Interviewer: The target is an FAD-dependent sensor of blue light from Flavobacteriaceae, with this sequence: MFHTICYVSNASKNLVEKDINILFEQVTSFNNSKNIKGILLFSSGSGNIFQILEDNKETINDLFYNQIKLDPRHKNIFVDIEKEYPGSVFNEYSSKFNTIKNTEDLKKIISYLESNKFNSTHEKLKRLLDPYGIFNDIKIKNPQLSLRIFL

The starting design is a 68-residue minibinder: DDDDDDDDDDFLRFYLFLLDSYIDAKGIKSPKKIAKIIKFFLELYKKNISVKELFKEVLDYVEKIKKQ

In silico complex, binder last:
Amino acid sequence: MFHTICYVSNASKNLVEKDINILFEQVTSFNNSKNIKGILLFSSGSGNIFQILEDNKETINDLFYNQIKLDPRHKNIFVDIEKEYPGSVFNEYSSKFNTIKNTEDLKKIISYLESNKFNSTHEKLKRLLDPYGIFNDIKIKNPQLSLRIFL
Amino acid sequence: DDDDDDDDDDFLRFYLFLLDSYIDAKGIKSPKKIAKIIKFFLELYKKNISVKELFKEVLDYVEKIKKQ
């Protein structure tokens, strides 16, 4: 069984590019050290953090409820998915946790999710990611520029 | 998934969260303008168009309303 939490939040308005880069590095390092799968996306156009986490229930619940929910770098957390599944979404996509830093990264994960039309979880995650293709046509390409526009 | 009807409600709430975030990022504070944008979004959402078409049209409308 794989436990999945997918959430969106508002990044703190005082975060600058350096802070976002530090966040991406910290999340990637921590999740990889624990073999946690998923993605992290920051949308400069809407000021959102979006994350998908996949692992066993104890690991995901400890990370989300004891660390992510308490992190002052974001607020207004809205949980899209909190559910267990018999199959992994991300085992065939990547052996590691991924940050989405540009439009090309986003297209790759959307294409992966589309490739398995029989998996309702893949279709649901694709529908959650689709708007970011529109928000981010110009603004995800350069996190430094995006942070200045966001503020 | 056994809860398809609940999924549609969850998508609506998620999309409204994103739209609200975008309206705020654009500096739109007028309740009247915000109400127009949300009404336009909800009317398009009911038409079952693709998510990409929905947000493309809504974001164009936000820019139009912002200029008023």

Where do they meet?

Designer: The structures and binding effects here are all predicted, not measured. The binder's first helix lays F14 and F17 against target strands carrying V8 and F78, while its L18 meets target P131, Y132 and F135. Binder S21 hydrogen-bonds to target N10 and N48, and binder D7 and D24 form salt bridges with target K124 and K13, respectively. The third helix covers target D130, P131, I134 and F135. This is our first template, the best design so far, on which replacements are made.

Interviewer: What does F11I/K26E do?

Designer: The modelled interaction stays about the same. In the first helix, isoleucine at 11 keeps phenylalanine's contacts with target R127 and L128 but loses K124. Binder K26 only grazes target K139, and glutamate finds no lasting partner. Neither replacement is kept.

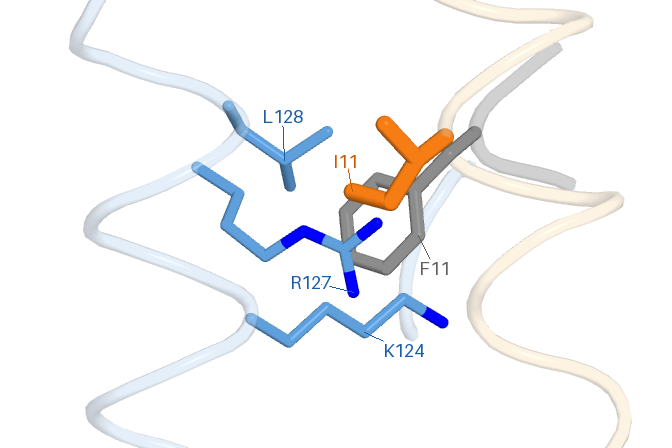
F11I is shown beside target K124, R127 and L128, with the old side chain gray, the new one orange and target residues blue. In every panel, a dashed line is a polar contact in that particular model; the description keeps to bonds found in a majority of the models.

Interviewer: And F11D/L59V?

Designer: Again the modelled interaction hardly moves, so the template stands. Aspartate trades packing against target L128 for salt bridges with K124 and R127, but sits near the target's negative D80. In the third helix, the shorter valine keeps target F135 and loses I134. Gains and losses may cancel.

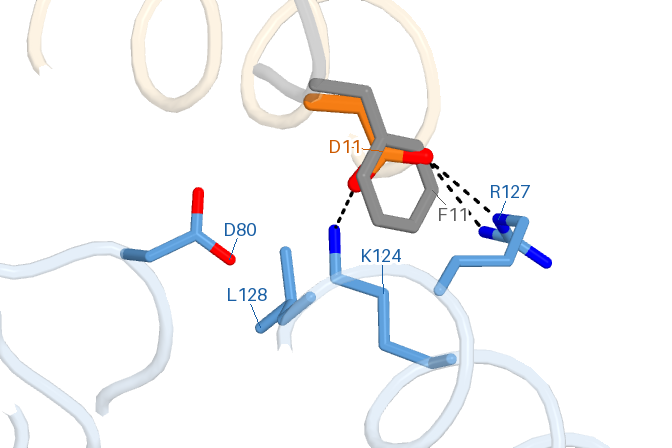
F11D is shown with target D80, K124, R127 and L128.

Interviewer: What about F11I/F14Y?

Designer: The modelled interaction gets stronger, and this design becomes the template. Tyrosine at 14 keeps the ring against target V8, F50, D80 and L128, loses F78, and adds hydrogen bonds to the target's L128 backbone and Y132. Binder I11 again loses target K124, as does binder D7. Since F11I made little difference alongside K26E, the likelier contributor is tyrosine's hydroxyl, which finds polar partners in a largely hydrophobic spot.

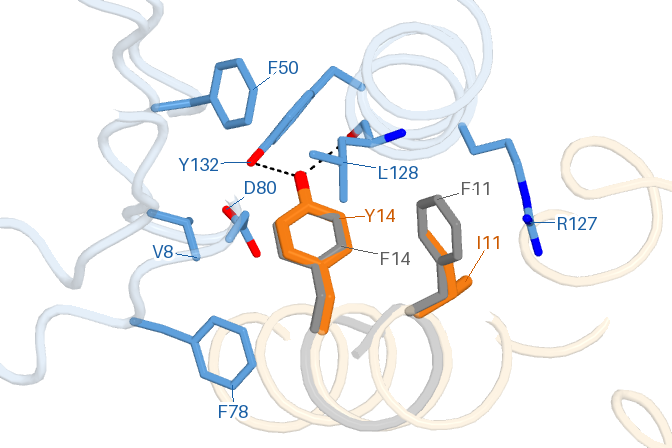
F14Y and F11I appear among target V8, F50, R127, L128 and Y132.

Interviewer: How does K52S/E63V compare?

Designer: It leaves the modelled interaction essentially unchanged and is not carried forward. Both positions are in the third helix. Serine at 52 touches target I134 as lysine does, and position 63 has no lasting contact with either side chain.

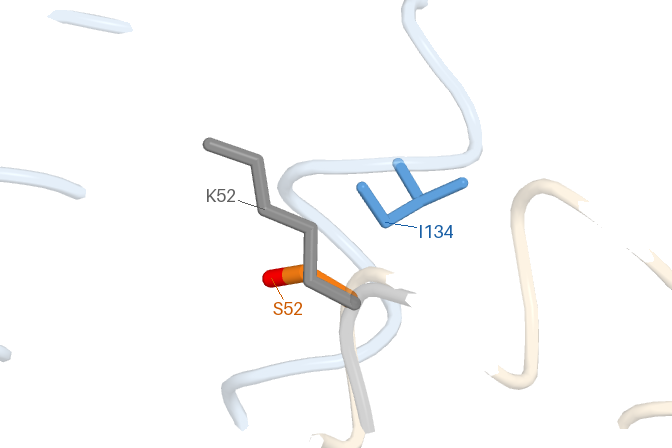
K52S is shown next to target I134.

Interviewer: What happens with L18F/K52I?

Designer: The modelled interaction gets much weaker. Phenylalanine at 18 keeps leucine's contacts with target P131, Y132 and F135 and reaches S46, but binder Y14 loses target F50 and binder F17 loses target N10. Isoleucine at 52 still meets target I134. The bulky ring may unseat its neighbours, though this pair does not isolate it. The template stays.

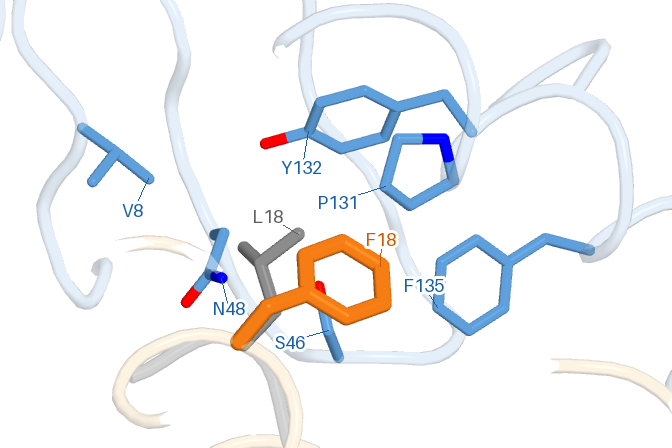
L18F appears with target S46, P131, Y132 and F135.

Interviewer: And D8S/D10A, early in the first helix?

Designer: There is no real change in the modelled interaction, or any in the template. Serine at 8 gives up a salt bridge with target R127, while alanine at 10, like aspartate, only brushes target F78. That bridge appears dispensable.

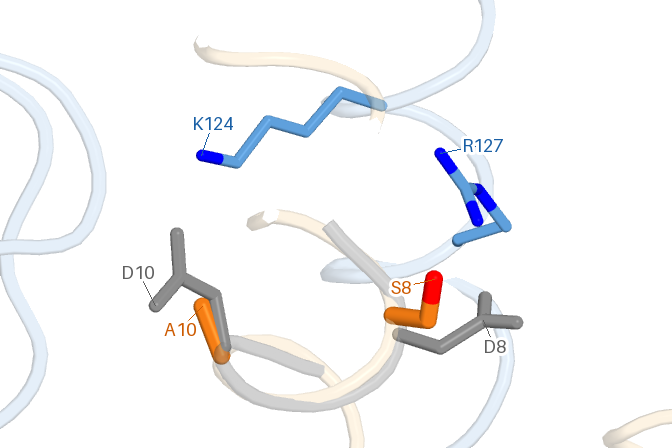
D10A and D8S are shown with target K124 and R127.

Interviewer: What comes of Y14R/F55Y?

Designer: A far weaker modelled interaction, and both replacements are dropped. In the template, Y14 supplies packing and hydrogen bonds, and F55 rests on target P131, I134 and F135. The new design cannot be placed reliably, so its contacts offer no explanation. Burying arginine's charge could be costly, but the added hydroxyl at 55 may matter too.

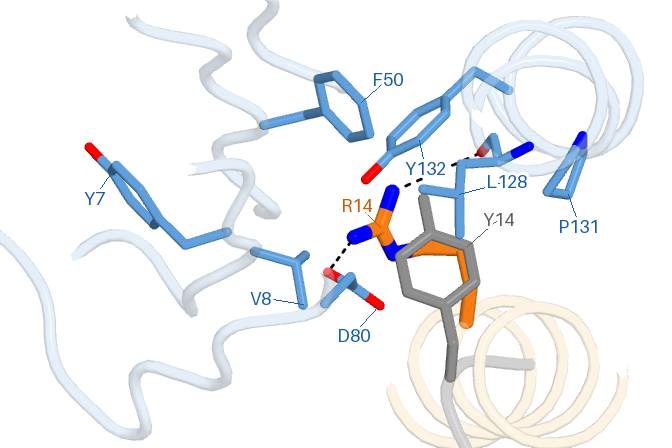
Y14R is shown with target V8, F50, D80, L128 and Y132.

Interviewer: How about I11D/Y15F?

Designer: This pair makes the modelled interaction stronger and gives us a new template. Aspartate at 11 exchanges isoleucine's packing for salt bridges with target K124 and R127, despite the nearby D80. Phenylalanine at 15 loses tyrosine's hydrogen bond to the target R127 backbone, but lies against R127 as well as P131. Binder D7 also regains its bridge to target K124. Charge pairing plausibly helps, yet aspartate brought no net gain in F11D/L59V, so neither replacement earns the credit alone.

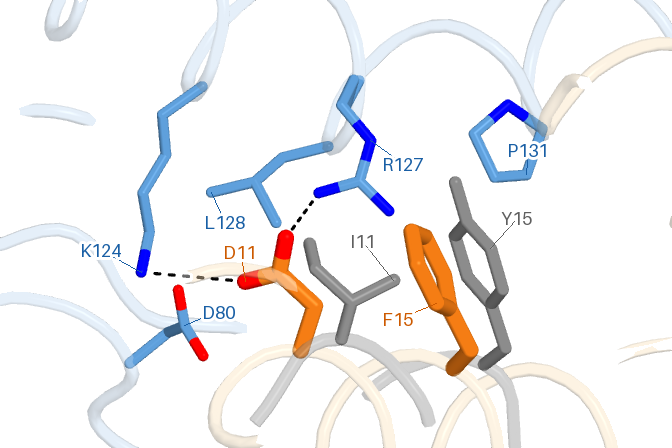
I11D and Y15F appear with target D80, K124, R127, L128 and P131.

Interviewer: What does D1N/Y22F do?

Designer: The modelled interaction holds level, and the template is retained. Binder position 1, in a loop, has no stable contact either way. At 22, both rings rest on target S46 and F135, suggesting that the hydroxyl adds little there.

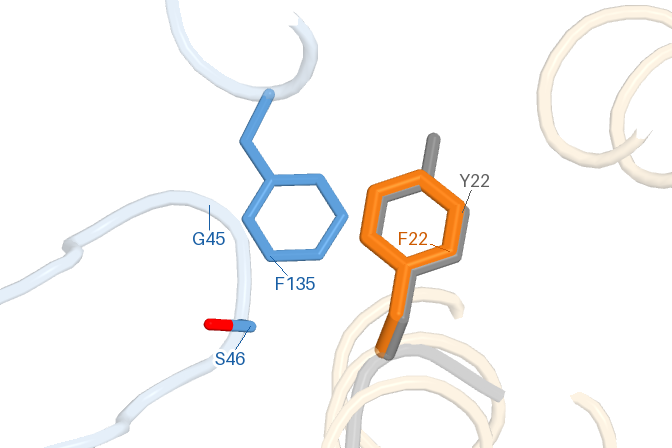
Y22F is shown beside target G45, S46 and F135.

Interviewer: And D10S/I65V?

Designer: Its modelled interaction roughly matches the template's, so it is not adopted. Serine at 10 hydrogen-bonds to target D80, which aspartate only skims, while binder position 65 stays out of steady contact. A new hydrogen bond need not pay, perhaps because its partners must give up bonds to water.

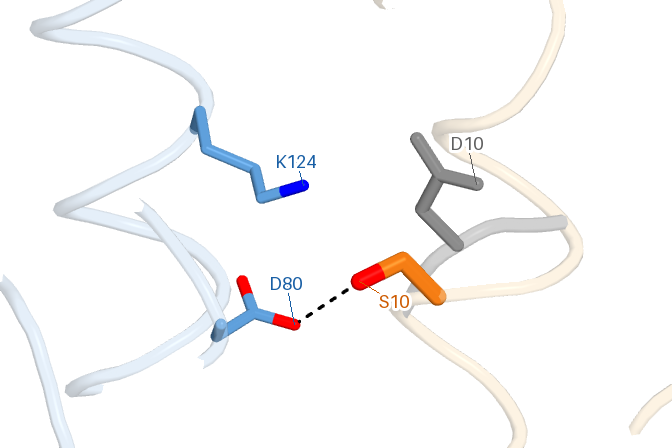
D10S appears with target D80 and K124.

Interviewer: Where does Y14L/L59M land?

Designer: The modelled interaction weakens sharply, and the template stands. Leucine at 14 touches target V8, F78, D80 and L128, but loses F50 and the hydrogen bonds to L128 and Y132. Methionine at 59 preserves the contacts with target I134 and F135. That points toward the loss of tyrosine, without proving it.

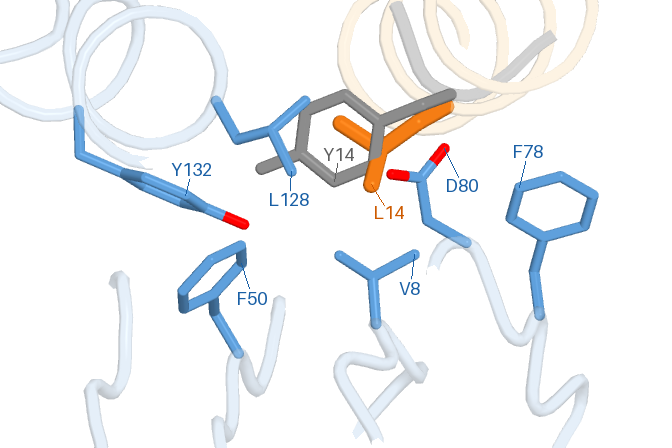
Y14L is shown among target V8, F50, F78, D80, L128 and Y132.

Interviewer: What about D10S/L18I?

Designer: Little changes in the modelled interaction, and neither replacement is kept. Serine again bonds to target D80. Isoleucine at 18 holds target P131 and F135 while losing leucine's contacts with N48 and Y132, so a hydrophobic side chain of similar size seems acceptable.

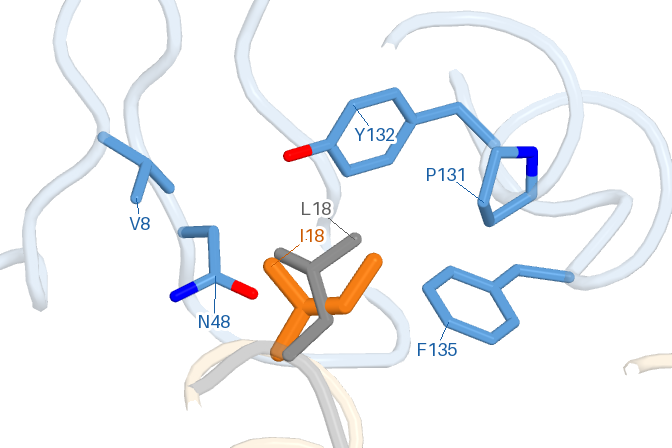
L18I appears with target N48, P131, Y132 and F135.

Interviewer: How does D11Y/L18N fare?

Designer: The modelled interaction gets weaker, so the design is set aside. Tyrosine at 11 lies against target K124, R127 and L128 without aspartate's salt bridges. Asparagine at 18 hydrogen-bonds to target N48 and Y132 and keeps F135, but loses P131. Either the missing charge or a polar group on a hydrophobic patch could be responsible.

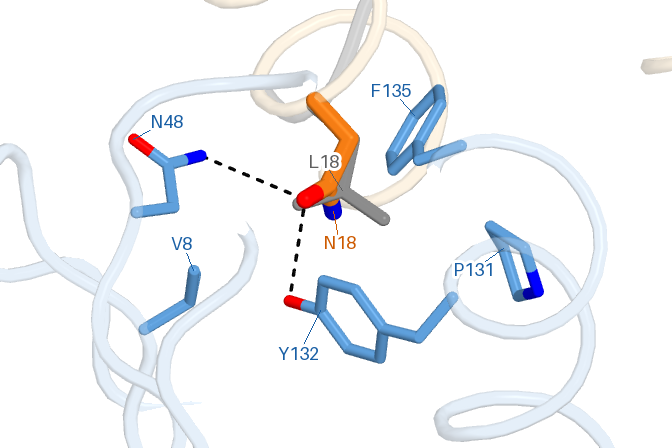
L18N is shown with target N48, P131, Y132 and F135.

Interviewer: And Y14F/L18Y?

Designer: Here the modelled interaction is much weaker than the template's, and both replacements are dropped. Phenylalanine at 14 retains the ring packing but cannot hydrogen-bond to target L128 or Y132. Tyrosine at 18 touches target P131 and Y132 while losing N48 and F135. The missing hydroxyl at 14 and the extra bulk at 18 may both contribute.

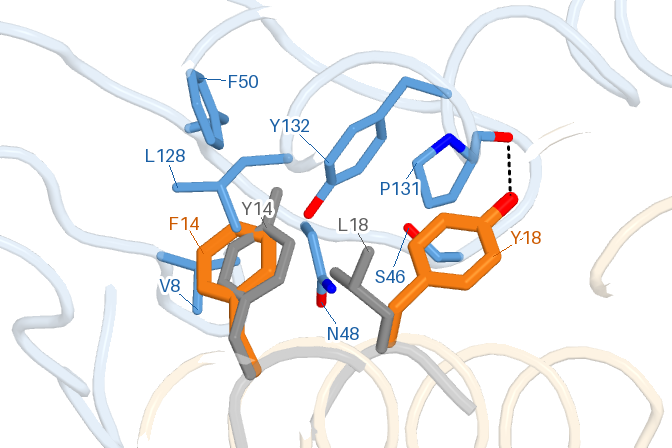
Y14F and L18Y appear among target N48, F50, L128, P131 and Y132.

Interviewer: What follows from F17L/K52F?

Designer: A weaker modelled interaction, leaving the template in place. Binder F17 spans target V8, S9, N10, N76 and F78, whereas leucine reaches only F78. Phenylalanine at 52 keeps lysine's contacts with target D130 and I134. The likelier cost is losing the broad, flat ring that covers the strands.

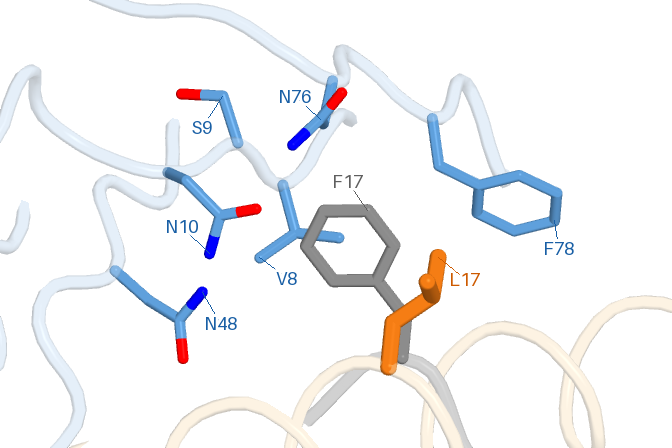
F17L is shown against target V8, S9, N10, N76 and F78.

Interviewer: How about D10S/L18V?

Designer: The modelled interaction is about even with the template's, and the pair is not adopted. Serine bonds to target D80 as before. Valine at 18 retains target Y132 and F135 but gives up N48 and P131. This position seems to tolerate a somewhat smaller aliphatic side chain.

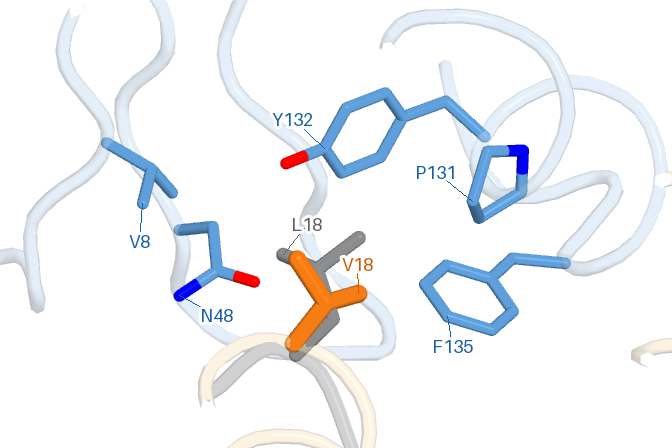
L18V appears beside target N48, P131, Y132 and F135.

Interviewer: What happens with D11F/L18Y?

Designer: The modelled interaction becomes far weaker, so the template remains. Phenylalanine at 11 swaps the salt bridges for packing against target K124, R127 and L128. Tyrosine at 18 exchanges target N48 for S46, and binder Y14 loses its hydrogen bond to target Y132. Every design with a ring at 18 suffers a large predicted loss, which suggests crowding, although each carries another replacement.

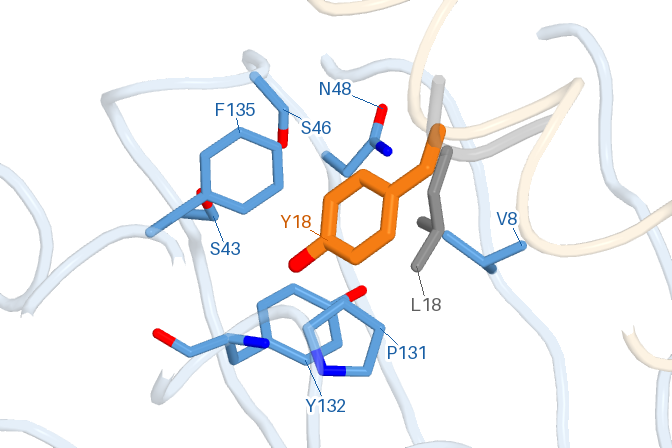
L18Y is shown with target S46, N48, P131, Y132 and F135.

Interviewer: And D7E/K56V?

Designer: It makes no appreciable difference to the modelled interaction and is not kept. Glutamate at 7 loses aspartate's salt bridge with target K124, while valine at 56 touches target I134 as lysine does. This outlying bridge also looks expendable.

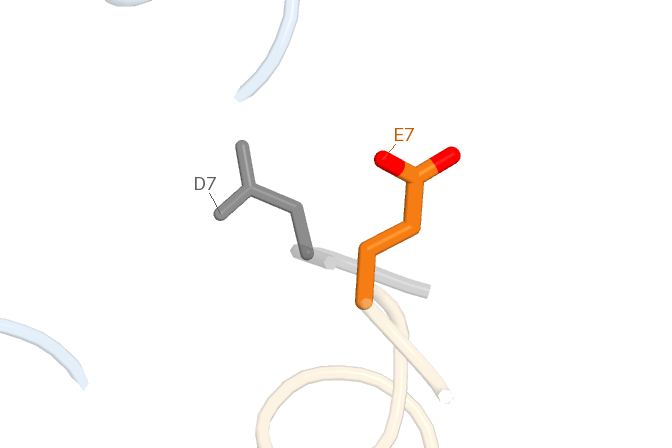
D7E is shown with the old binder laid onto the new pose and no target residue close enough to be drawn.

Interviewer: Which design is best overall?

Designer: The template that came from I11D/Y15F, which differs from the start by F11D/F14Y/Y15F. Its modelled interaction is much stronger than the starting design's, and its interface is predicted with confidence. Its sequence is: DDDDDDDDDDDLRYFLFLLDSYIDAKGIKSPKKIAKIIKFFLELYKKNISVKELFKEVLDYVEKIKKQ

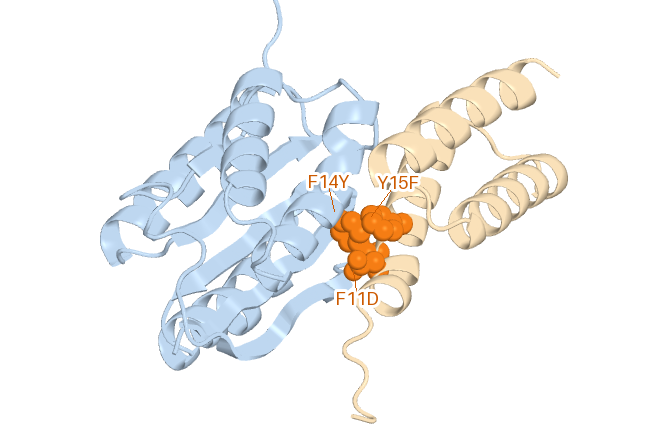
The whole final complex shows the target in pale blue and the binder in pale orange, with side chains that differ from the start as orange spheres.

Interviewer: So what does this target want from a binder?

Designer: The predictions favor a first helix with tyrosine at 14, packing against target V8 and F50 while hydrogen-bonding to the L128 backbone and Y132. Beside it, they favor phenylalanine at 17 across the strands and a modest aliphatic residue at 18, whether leucine, isoleucine or valine. Aspartate at 11, facing target K124 and R127, is favored together with phenylalanine at 15.

The best model also keeps binder S21 and D24 as polar partners, and binder V51, F55 and L59 over the target's P131, I134 and F135 patch, though their individual contributions are untested. Binder positions 7, 8 and 10 look forgiving.

Because the replacements come in pairs, the cautions are inferences: avoid giving up tyrosine at 14, shrinking the ring at 17, or putting an aromatic residue, and possibly a polar one, at 18.